The surface covered by this minibinder lay on a Suppressor of fused-like domain-containing protein from Gammaproteobacteria. It took in an exposed strand with its flanking loops, an acidic helix near the N-terminus, and a short helical stretch bearing proline, arginine, leucine and histidine. Nothing here was measured at the bench: the structures and all effects on binding came from computation.

Target sequence: MAESHDLESVWELREEILYPAIFGPHGRGIFVLSQSDFASFGADSIDPRWLHLGVFEFAPTEQRRTWLYVTSGGSTPWEQEPAEYSPDAESWLGVEFLIESTVQGDWAIRLLCRLFALHVLAEHGRFGDRRGLNFGSRVPVGAPIDGEGSALTCVVTVPPSCVAPSQCLPSGTFEFRQLVGVTASEAAFAKQHGYGALMERLGRANVGSVTDPGRAEVEV

Starting binder, 68 residues: MEEKVLEEDGVEIYIMPYEGKWYWRIRLPGYKGSPKIKVYFIVSPLSDREEAIKDAKEKLEKIIKKLE

The predicted pose of the binder on its target:
Amino acid sequence: MAESHDLESVWELREEILYPAIFGPHGRGIFVLSQSDFASFGADSIDPRWLHLGVFEFAPTEQRRTWLYVTSGGSTPWEQEPAEYSPDAESWLGVEFLIESTVQGDWAIRLLCRLFALHVLAEHGRFGDRRGLNFGSRVPVGAPIDGEGSALTCVVTVPPSCVAPSQCLPSGTFEFRQLVGVTASEAAFAKQHGYGALMERLGRANVGSVTDPGRAEVEV
Amino acid sequence: MEEKVLEEDGVEIYIMPYEGKWYWRIRLPGYKGSPKIKVYFIVSPLSDREEAIKDAKEKLEKIIKKLE
């Protein structure tokens, strides 16, 4: 019998096989999105399946010395029948987001939940023709990313540094996209010169793509 | 709007109506002393509220047996 998959088995494969193989053991489990994550962008009515979208935490490993927060659910085949599963298909939205952090903290979880909700709403037409987050997208957070004194008040979406971006599930492909906390000046530089130029400057400053909420602005 | 219909022994069951169907989710925030949060969600929502609650409870029994 050829291996058969349905929504639950694809889901379990991603969360219990793929993610631990790439990122190491799960930390505190899954932190699912709430109604308020969507309501903060004006969405009072949502698909209840979106309330099972969530964020996993992964502690540092020998291979990756950072805390990692990764979404789960952007690649769940919610709107595909098993007969439509194919390596040539895109698994639902075909995306999962991640943040690498220098510290363990709920700030990354809250930020991912909010920006994941924004992405889902945008991709479902809730903002007209505006699209969700893709490489080069910049988002002002409207506050310090840690909710305290961080100089980082924006994020930029870039290719991931700690994992191969393209991934396969039985239901189809998805892509990891990394969110990097930056200052408003750094976001403005990326707007003017492209995110690649910004990431080169952050690399020279030994910041890279890892978010340290306590770091100072890099001169651009 | 979610409604919590069970909360005991580290288990929570929620139900939510949407477009004529009833959805459930099961949250295990500390079942049997485990610190890890697990969440399960209905795949095929049901047209009847009481049947959705029954389905969630039946699924919970299977989840608990698997965790043994």

At the outset, the binder's fourth strand ran alongside the target, with Ile37 making backbone hydrogen bonds to target Arg28 and Ile30. Binder Phe41 sat among target Trp11, Pro48, Arg49, His52 and Trp78, while Lys59 and Lys66 on the binder's helix formed salt bridges with target Glu8 and Glu12. Each variant was built on the best design so far, the working design, and compared with it.

Consider first Tyr18Asn + Val39Leu + Phe41Tyr. Tyr18, on the second strand, had rested on target Ile46, Asp47 and Pro48, Val39 on target Ile30 and Val32, and Phe41 in the pocket just described. Predicted affinity dropped sharply, and the complex could not be modelled reliably. With three packing residues altered together, none could be singled out.

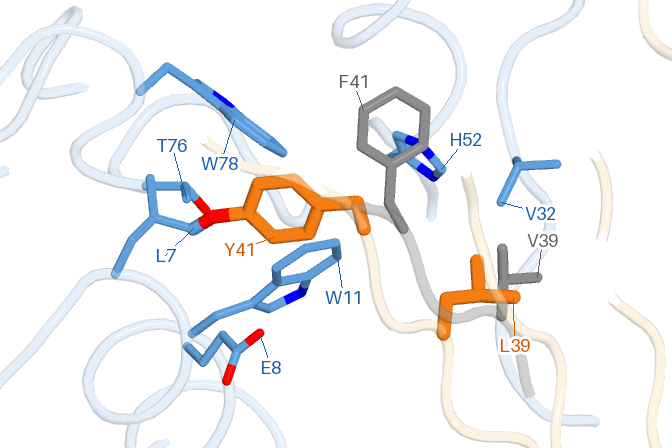
Phe41Tyr and Val39Leu near target Trp11, Val32, His52 and Trp78, with old side chains gray, new ones orange and target residues blue. Only one of the repeated predictions is pictured each time, with dashes for its possible hydrogen bonds; a bond that most other predictions lack is treated as absent in the text.

Tyr18Leu + Tyr23Met replaced two rings that met at target Pro48, with Tyr23, on the third strand, also reaching target Arg49. This variant registered a large fall in computed affinity and gave no dependable binding mode. Aromatic faces stack well on proline, and two aliphatic side chains may have been poor substitutes.

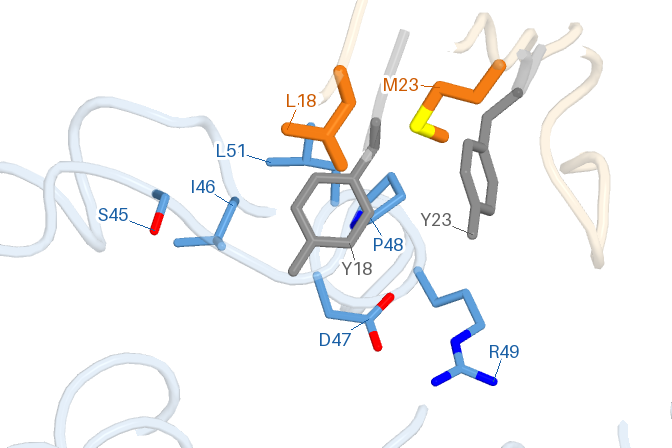
Tyr18Leu and Tyr23Met beside target Ile46, Asp47, Pro48 and Arg49.

Lys36Glu + Val39Ile changed a loop lysine that hydrogen-bonded to the backbone of target His26, and the valine lying on target Ile30 and Val32. Binding was predicted to weaken. Glu36 lay against target Gly29, and Ile39 kept only Val32. Binder Ile37 lost its hydrogen bond to target Arg28, and binder Met16 left target Leu51, suggesting that the strand pairing had loosened.

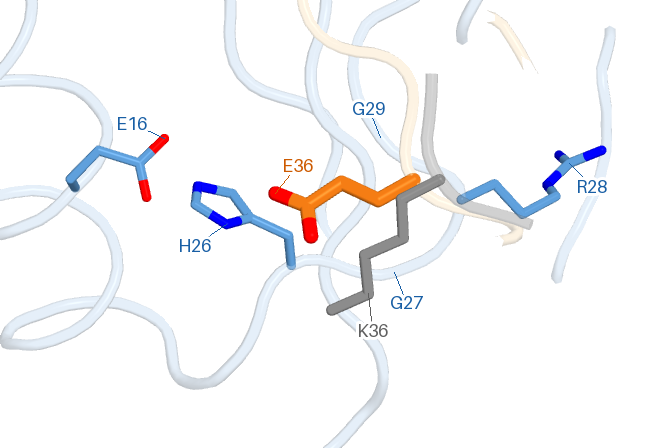
Lys36Glu beside target His26, Gly27, Arg28 and Gly29.

Pro35Glu + Phe41Glu put acids in place of a loop proline that grazed target Arg28 and the phenylalanine in the pocket. With these mutations, expected affinity fell steeply and no credible complex emerged. Burying a carboxylate between tryptophans was the likelier cost, even with target Arg49 nearby.

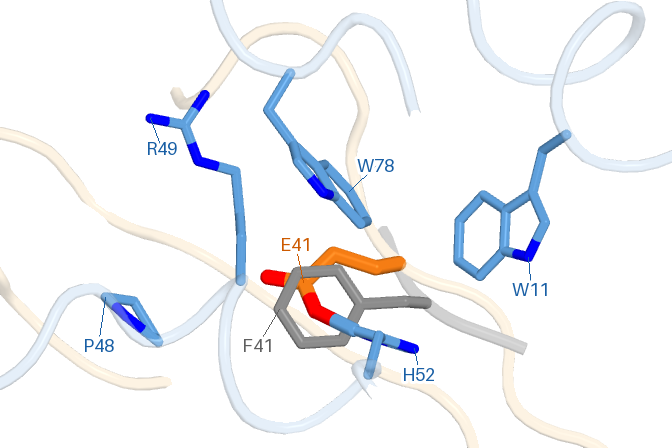
Phe41Glu among target Trp11, Pro48, Arg49, His52 and Trp78.

Arg27Phe + Val43Pro altered a third-strand arginine with no consistent target contact and a loop valine that leaned on target Leu7. Modelled engagement of the target strengthened, and this became the working design. Phe27 now covered target Val32 and Pro43 sat against target Glu8. Binder Lys38 gained a salt bridge to target Glu16, although Met16 slipped off target Leu51. Either the added hydrophobic cover or a stiffer loop could have helped.

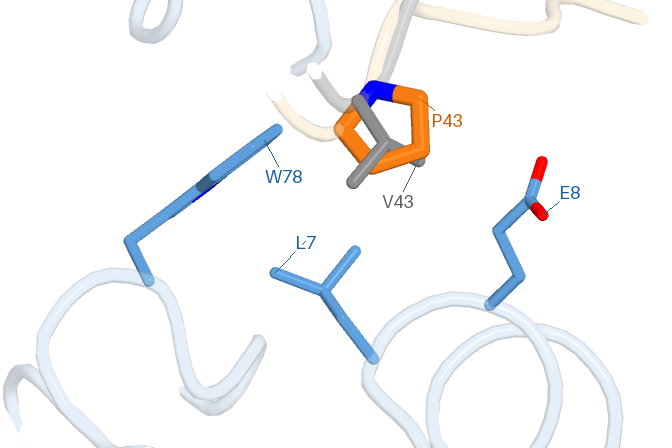
Val43Pro near target Leu7, Glu8 and Trp78.

Next came Met1Gly + Pro43Gly, removing a terminal methionine that brushed target Gln35 and the new proline on target Glu8. Predicted affinity was much lower. Gly1 made no lasting contact, and Gly43 only skimmed target Leu7 and Trp78. Glycine probably cost the loop both packing surface and rigidity.

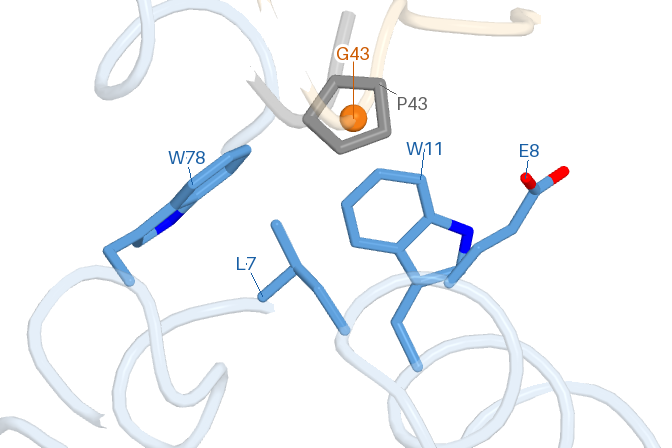
Pro43Gly near target Leu7, Glu8, Trp11 and Trp78.

Arg25Met + Pro43Phe exchanged a third-strand arginine, in marginal contact with target Val32 and Leu51, and that same proline. The computed affinity went down. Yet Met25 packed against target Leu51, and Phe43 against target Leu7, Glu8 and Trp11. The contacts did not explain the loss, though proline's backbone restraint may have mattered more than extra surface.

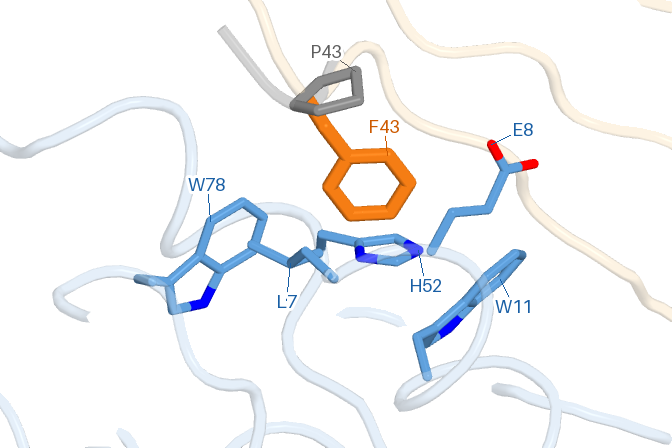
Pro43Phe beside target Leu7, Glu8 and Trp11.

Lys38His + Tyr40Glu + Phe41Leu rewrote the fourth strand, where Lys38 had paired with target Glu16, Tyr40 had grazed target Trp11 and Phe41 had filled the pocket. Binding was predicted to be far weaker. The binder shifted on the target, His38 just reached target His52, and neither Glu40 nor Leu41 held a contact. Binder Tyr23 and Pro43 also came away from target Arg49 and Glu8, respectively. Leucine may have been too small an anchor, though it was not tested alone.

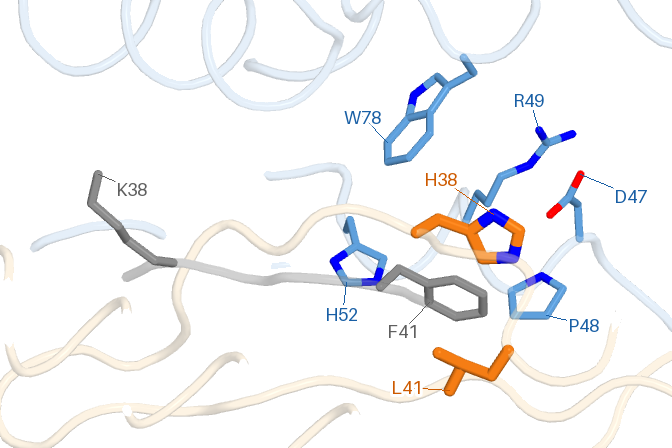
Phe41Leu and Lys38His near target Pro48, Arg49, His52 and Trp78, with the old binder laid onto the new pose.

Lys36Asn + Lys59Asn neutralized two lysines, one by then packed against target His26 and the other bridged to target Glu8. With this pair, modelled affinity fell. Asn36 scarcely reached target Gly29, and Asn59 had no stable partner. Asparagine presumably lacked the length for the first contact and the charge for the second.

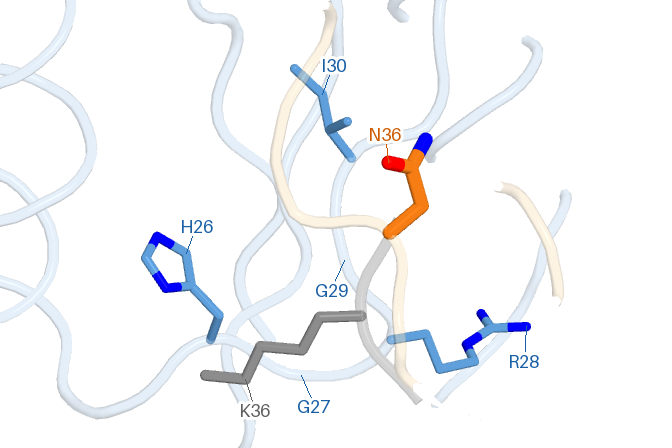
Lys36Asn beside target His26, Gly27, Arg28 and Gly29.

Tyr18His + Tyr23His put smaller rings at the positions spanning target Ile46 through Arg49. Predicted engagement waned. Both histidines stayed on target Pro48, but the contacts with target Ile46, Asp47 and Arg49 disappeared, so reduced coverage at one or both positions was a plausible cause.

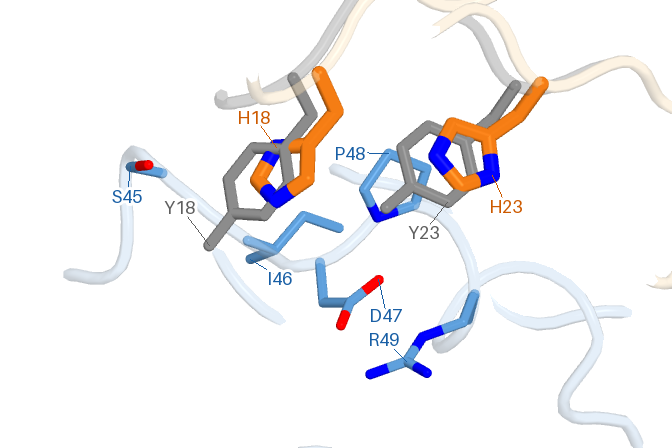
Tyr18His and Tyr23His beside target Ile46, Asp47, Pro48 and Arg49.

Now take Val39Asn + Lys59Asp, which changed the valine on target Ile30 and Val32 and the lysine paired with target Glu8. Expected affinity was greatly reduced, and the binder could not be placed with confidence. An amide on a greasy patch and an acid facing an acid could each have contributed.

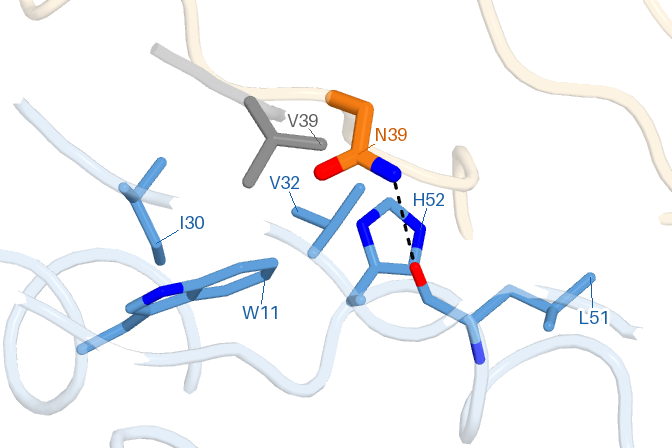
Val39Asn near target Trp11, Ile30, Val32 and His52.

Tyr18Leu + Phe41Gln removed the rings from the target's Ile46 to Pro48 stretch and from the tryptophan-lined pocket. This variant showed a steep predicted loss, again without a trustworthy complex. Glutamine seemed a poor match for the pocket, but Leu18 had appeared in another heavy loss and remained suspect too.

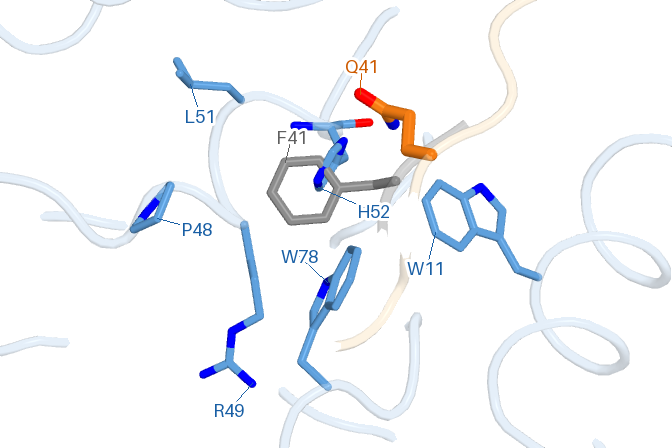
Phe41Gln among target Trp11, Pro48, Arg49, His52 and Trp78.

Ile42Phe + Lys59Arg enlarged a loop residue that lightly touched target Trp78 and swapped the base opposite target Glu8. Computed binding weakened severely. Arg59 kept the salt bridge, whereas Phe42 found no regular contact and binder Tyr23 lost target Arg49. That pointed tentatively to bulk at position 42, although the contacts hardly accounted for so large a drop.

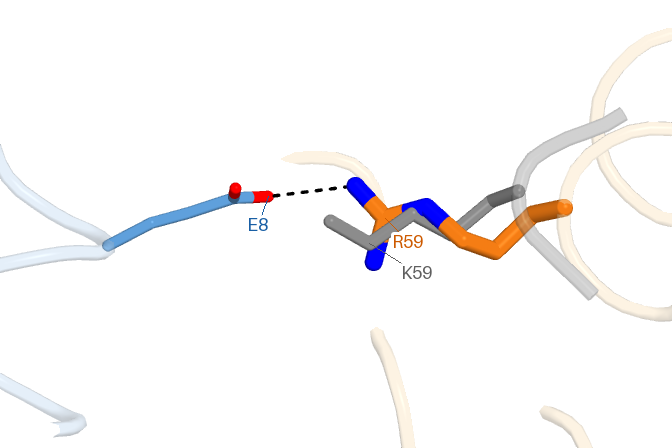
Lys59Arg opposite target Glu8.

Leu6Phe + Tyr18His + Pro29Ile combined two positions without sustained target contact, in the first strand and a loop, with the tyrosine on target Ile46, Asp47 and Pro48. Predicted affinity rose, and all three were carried into the working design. Phe6 and Ile29 still made no steady contact, and His18 kept only Pro48. Elsewhere, binder Arg25 gained a hydrogen bond to the backbone of target Leu33 and Phe41 added target Leu51, while Lys38 lost its salt bridge. The binder may have settled differently through changes within its own fold. Since His18 was tolerated here, the earlier double-histidine loss may have owed more to position 23.

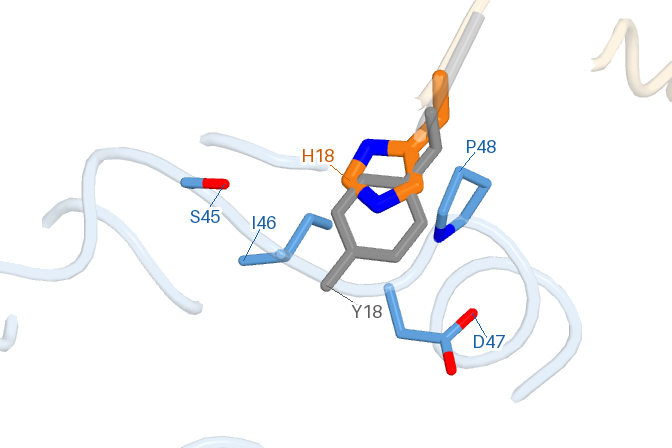
Tyr18His beside target Ser45, Ile46, Asp47 and Pro48.

Lys38Pro + Pro43Leu replaced a strand lysine, now only brushing target Ile30, and the proline on target Glu8. Modelled engagement dropped dramatically, leaving no convincing binding mode. Proline lacks an amide hydrogen and probably distorted the pairing strand, while the loop lost its own proline at the same time.

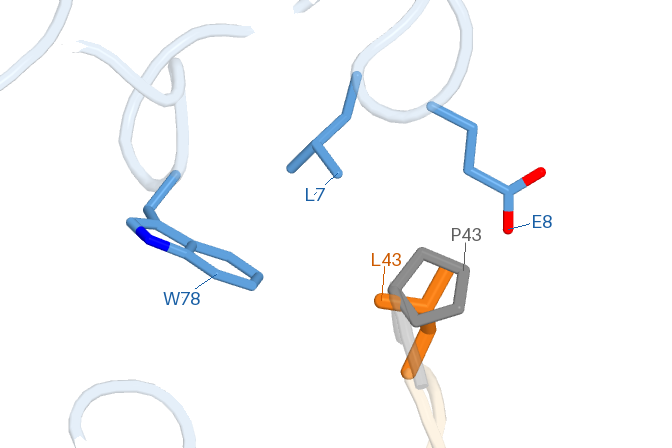
Pro43Leu near target Leu7, Glu8 and Trp78.

Met16Pro + Tyr23Ala + Val39Ile touched three strands. Met16 had lain on target Pro48 and Leu51, Tyr23 on target Pro48, and Val39 on target Ile30 and Val32. Predicted affinity was far lower, and the placement of the binder was uncertain. A proline within the sheet and the loss of a ring offered two likely reasons, with Ile39 a possible third.

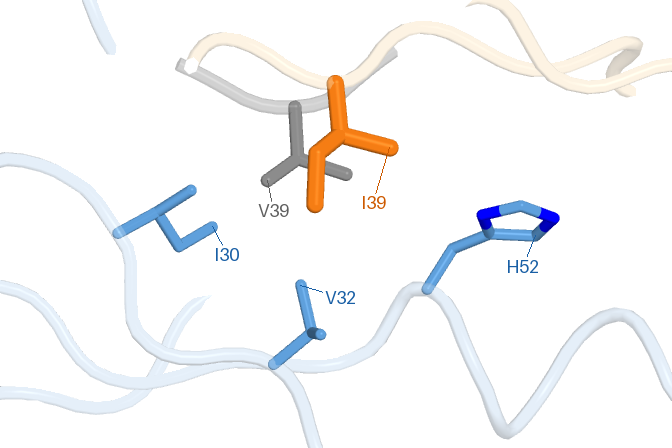
Val39Ile near target Ile30, Val32 and His52.

Phe27Leu + Lys36Gln changed the residues resting on target Val32 and His26, respectively. The computed affinity was essentially unchanged, and the working design was kept. Leu27 still covered target Val32, and Gln36 moved onto target Arg28 and Gly29. Binder Glu2 and Ile37 picked up packing with target Leu51 and Ile30, respectively, while Arg25 lost its bond to target Leu33. These gains and losses may have cancelled.

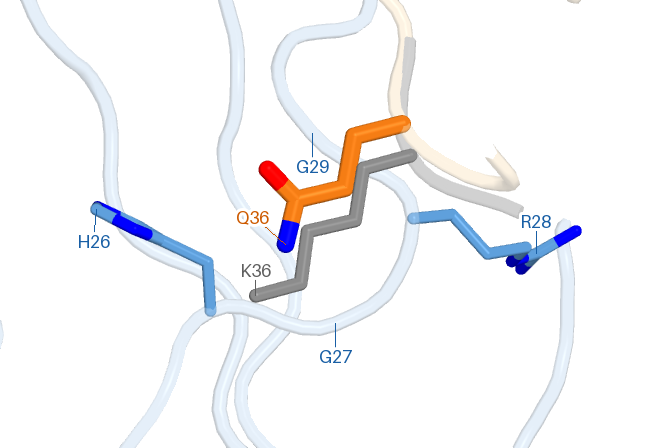
Lys36Gln beside target His26, Gly27, Arg28 and Gly29.

Ser34Asp + Ile42Val altered two loop residues, a serine with no persistent target contact and the isoleucine that skimmed target Trp78. Binding was predicted to improve, and both mutations were kept. Asp34 made no steady contact either, and Val42 touched Trp78 just as lightly, so the contacts left the gain unexplained. A smaller residue next to Phe41 might have eased the loop's fit.

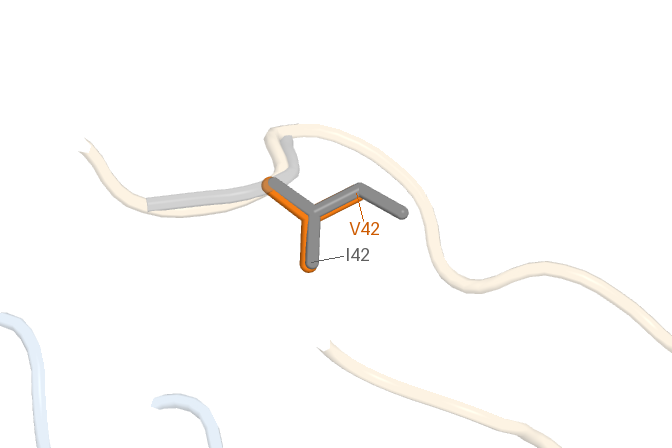
Ile42Val, with no target residue close enough to be drawn.

That variant was the best of the run. It carried Leu6Phe + Tyr18His + Arg27Phe + Pro29Ile + Ser34Asp + Ile42Val + Val43Pro, had a confidently modelled interface, and was predicted to bind far better than the starting design.

Final binder: MEEKVFEEDGVEIYIMPHEGKWYWRIFLIGYKGDPKIKVYFVPSPLSDREEAIKDAKEKLEKIIKKLE

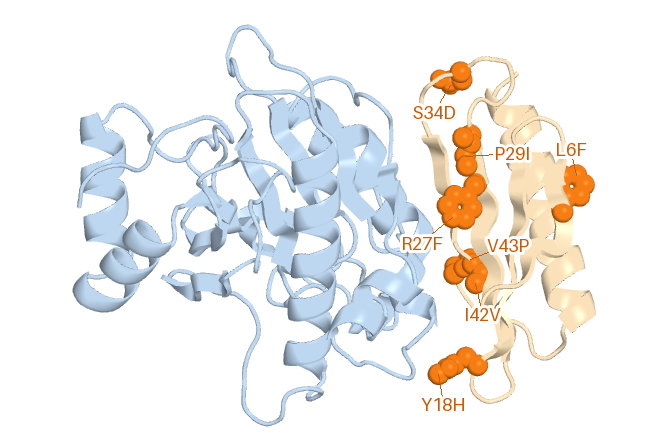
The whole final complex, with the target pale blue, the binder pale orange and side chains that differ from the start as orange spheres.

Because mutations always came in groups, the preferences at individual positions remained inferences. The predictions favored a binder that paired its Ile37 backbone with target Arg28 and Ile30, placed a compact valine at 39 on target Ile30 and Val32, and held phenylalanine at 41 in the pocket between target Trp11, Pro48, Arg49, His52 and Trp78. Around target Pro48 they favored methionine at 16, tyrosine at 23 and a ring at 18, where histidine could serve. At the edges, they favored a hydrophobic phenylalanine or leucine at 27 over target Val32, arginine at 25 reaching the target backbone, and a long lysine or glutamine at 36. Near the acidic helix, the preferred set was valine at 42, proline at 43 and lysine at 59 facing target Glu8. They argued against replacing Phe41 or Val39, even conservatively, and against proline in the strands, bulk at 42, and any loss of the proline at 43 or the positive charge at 59.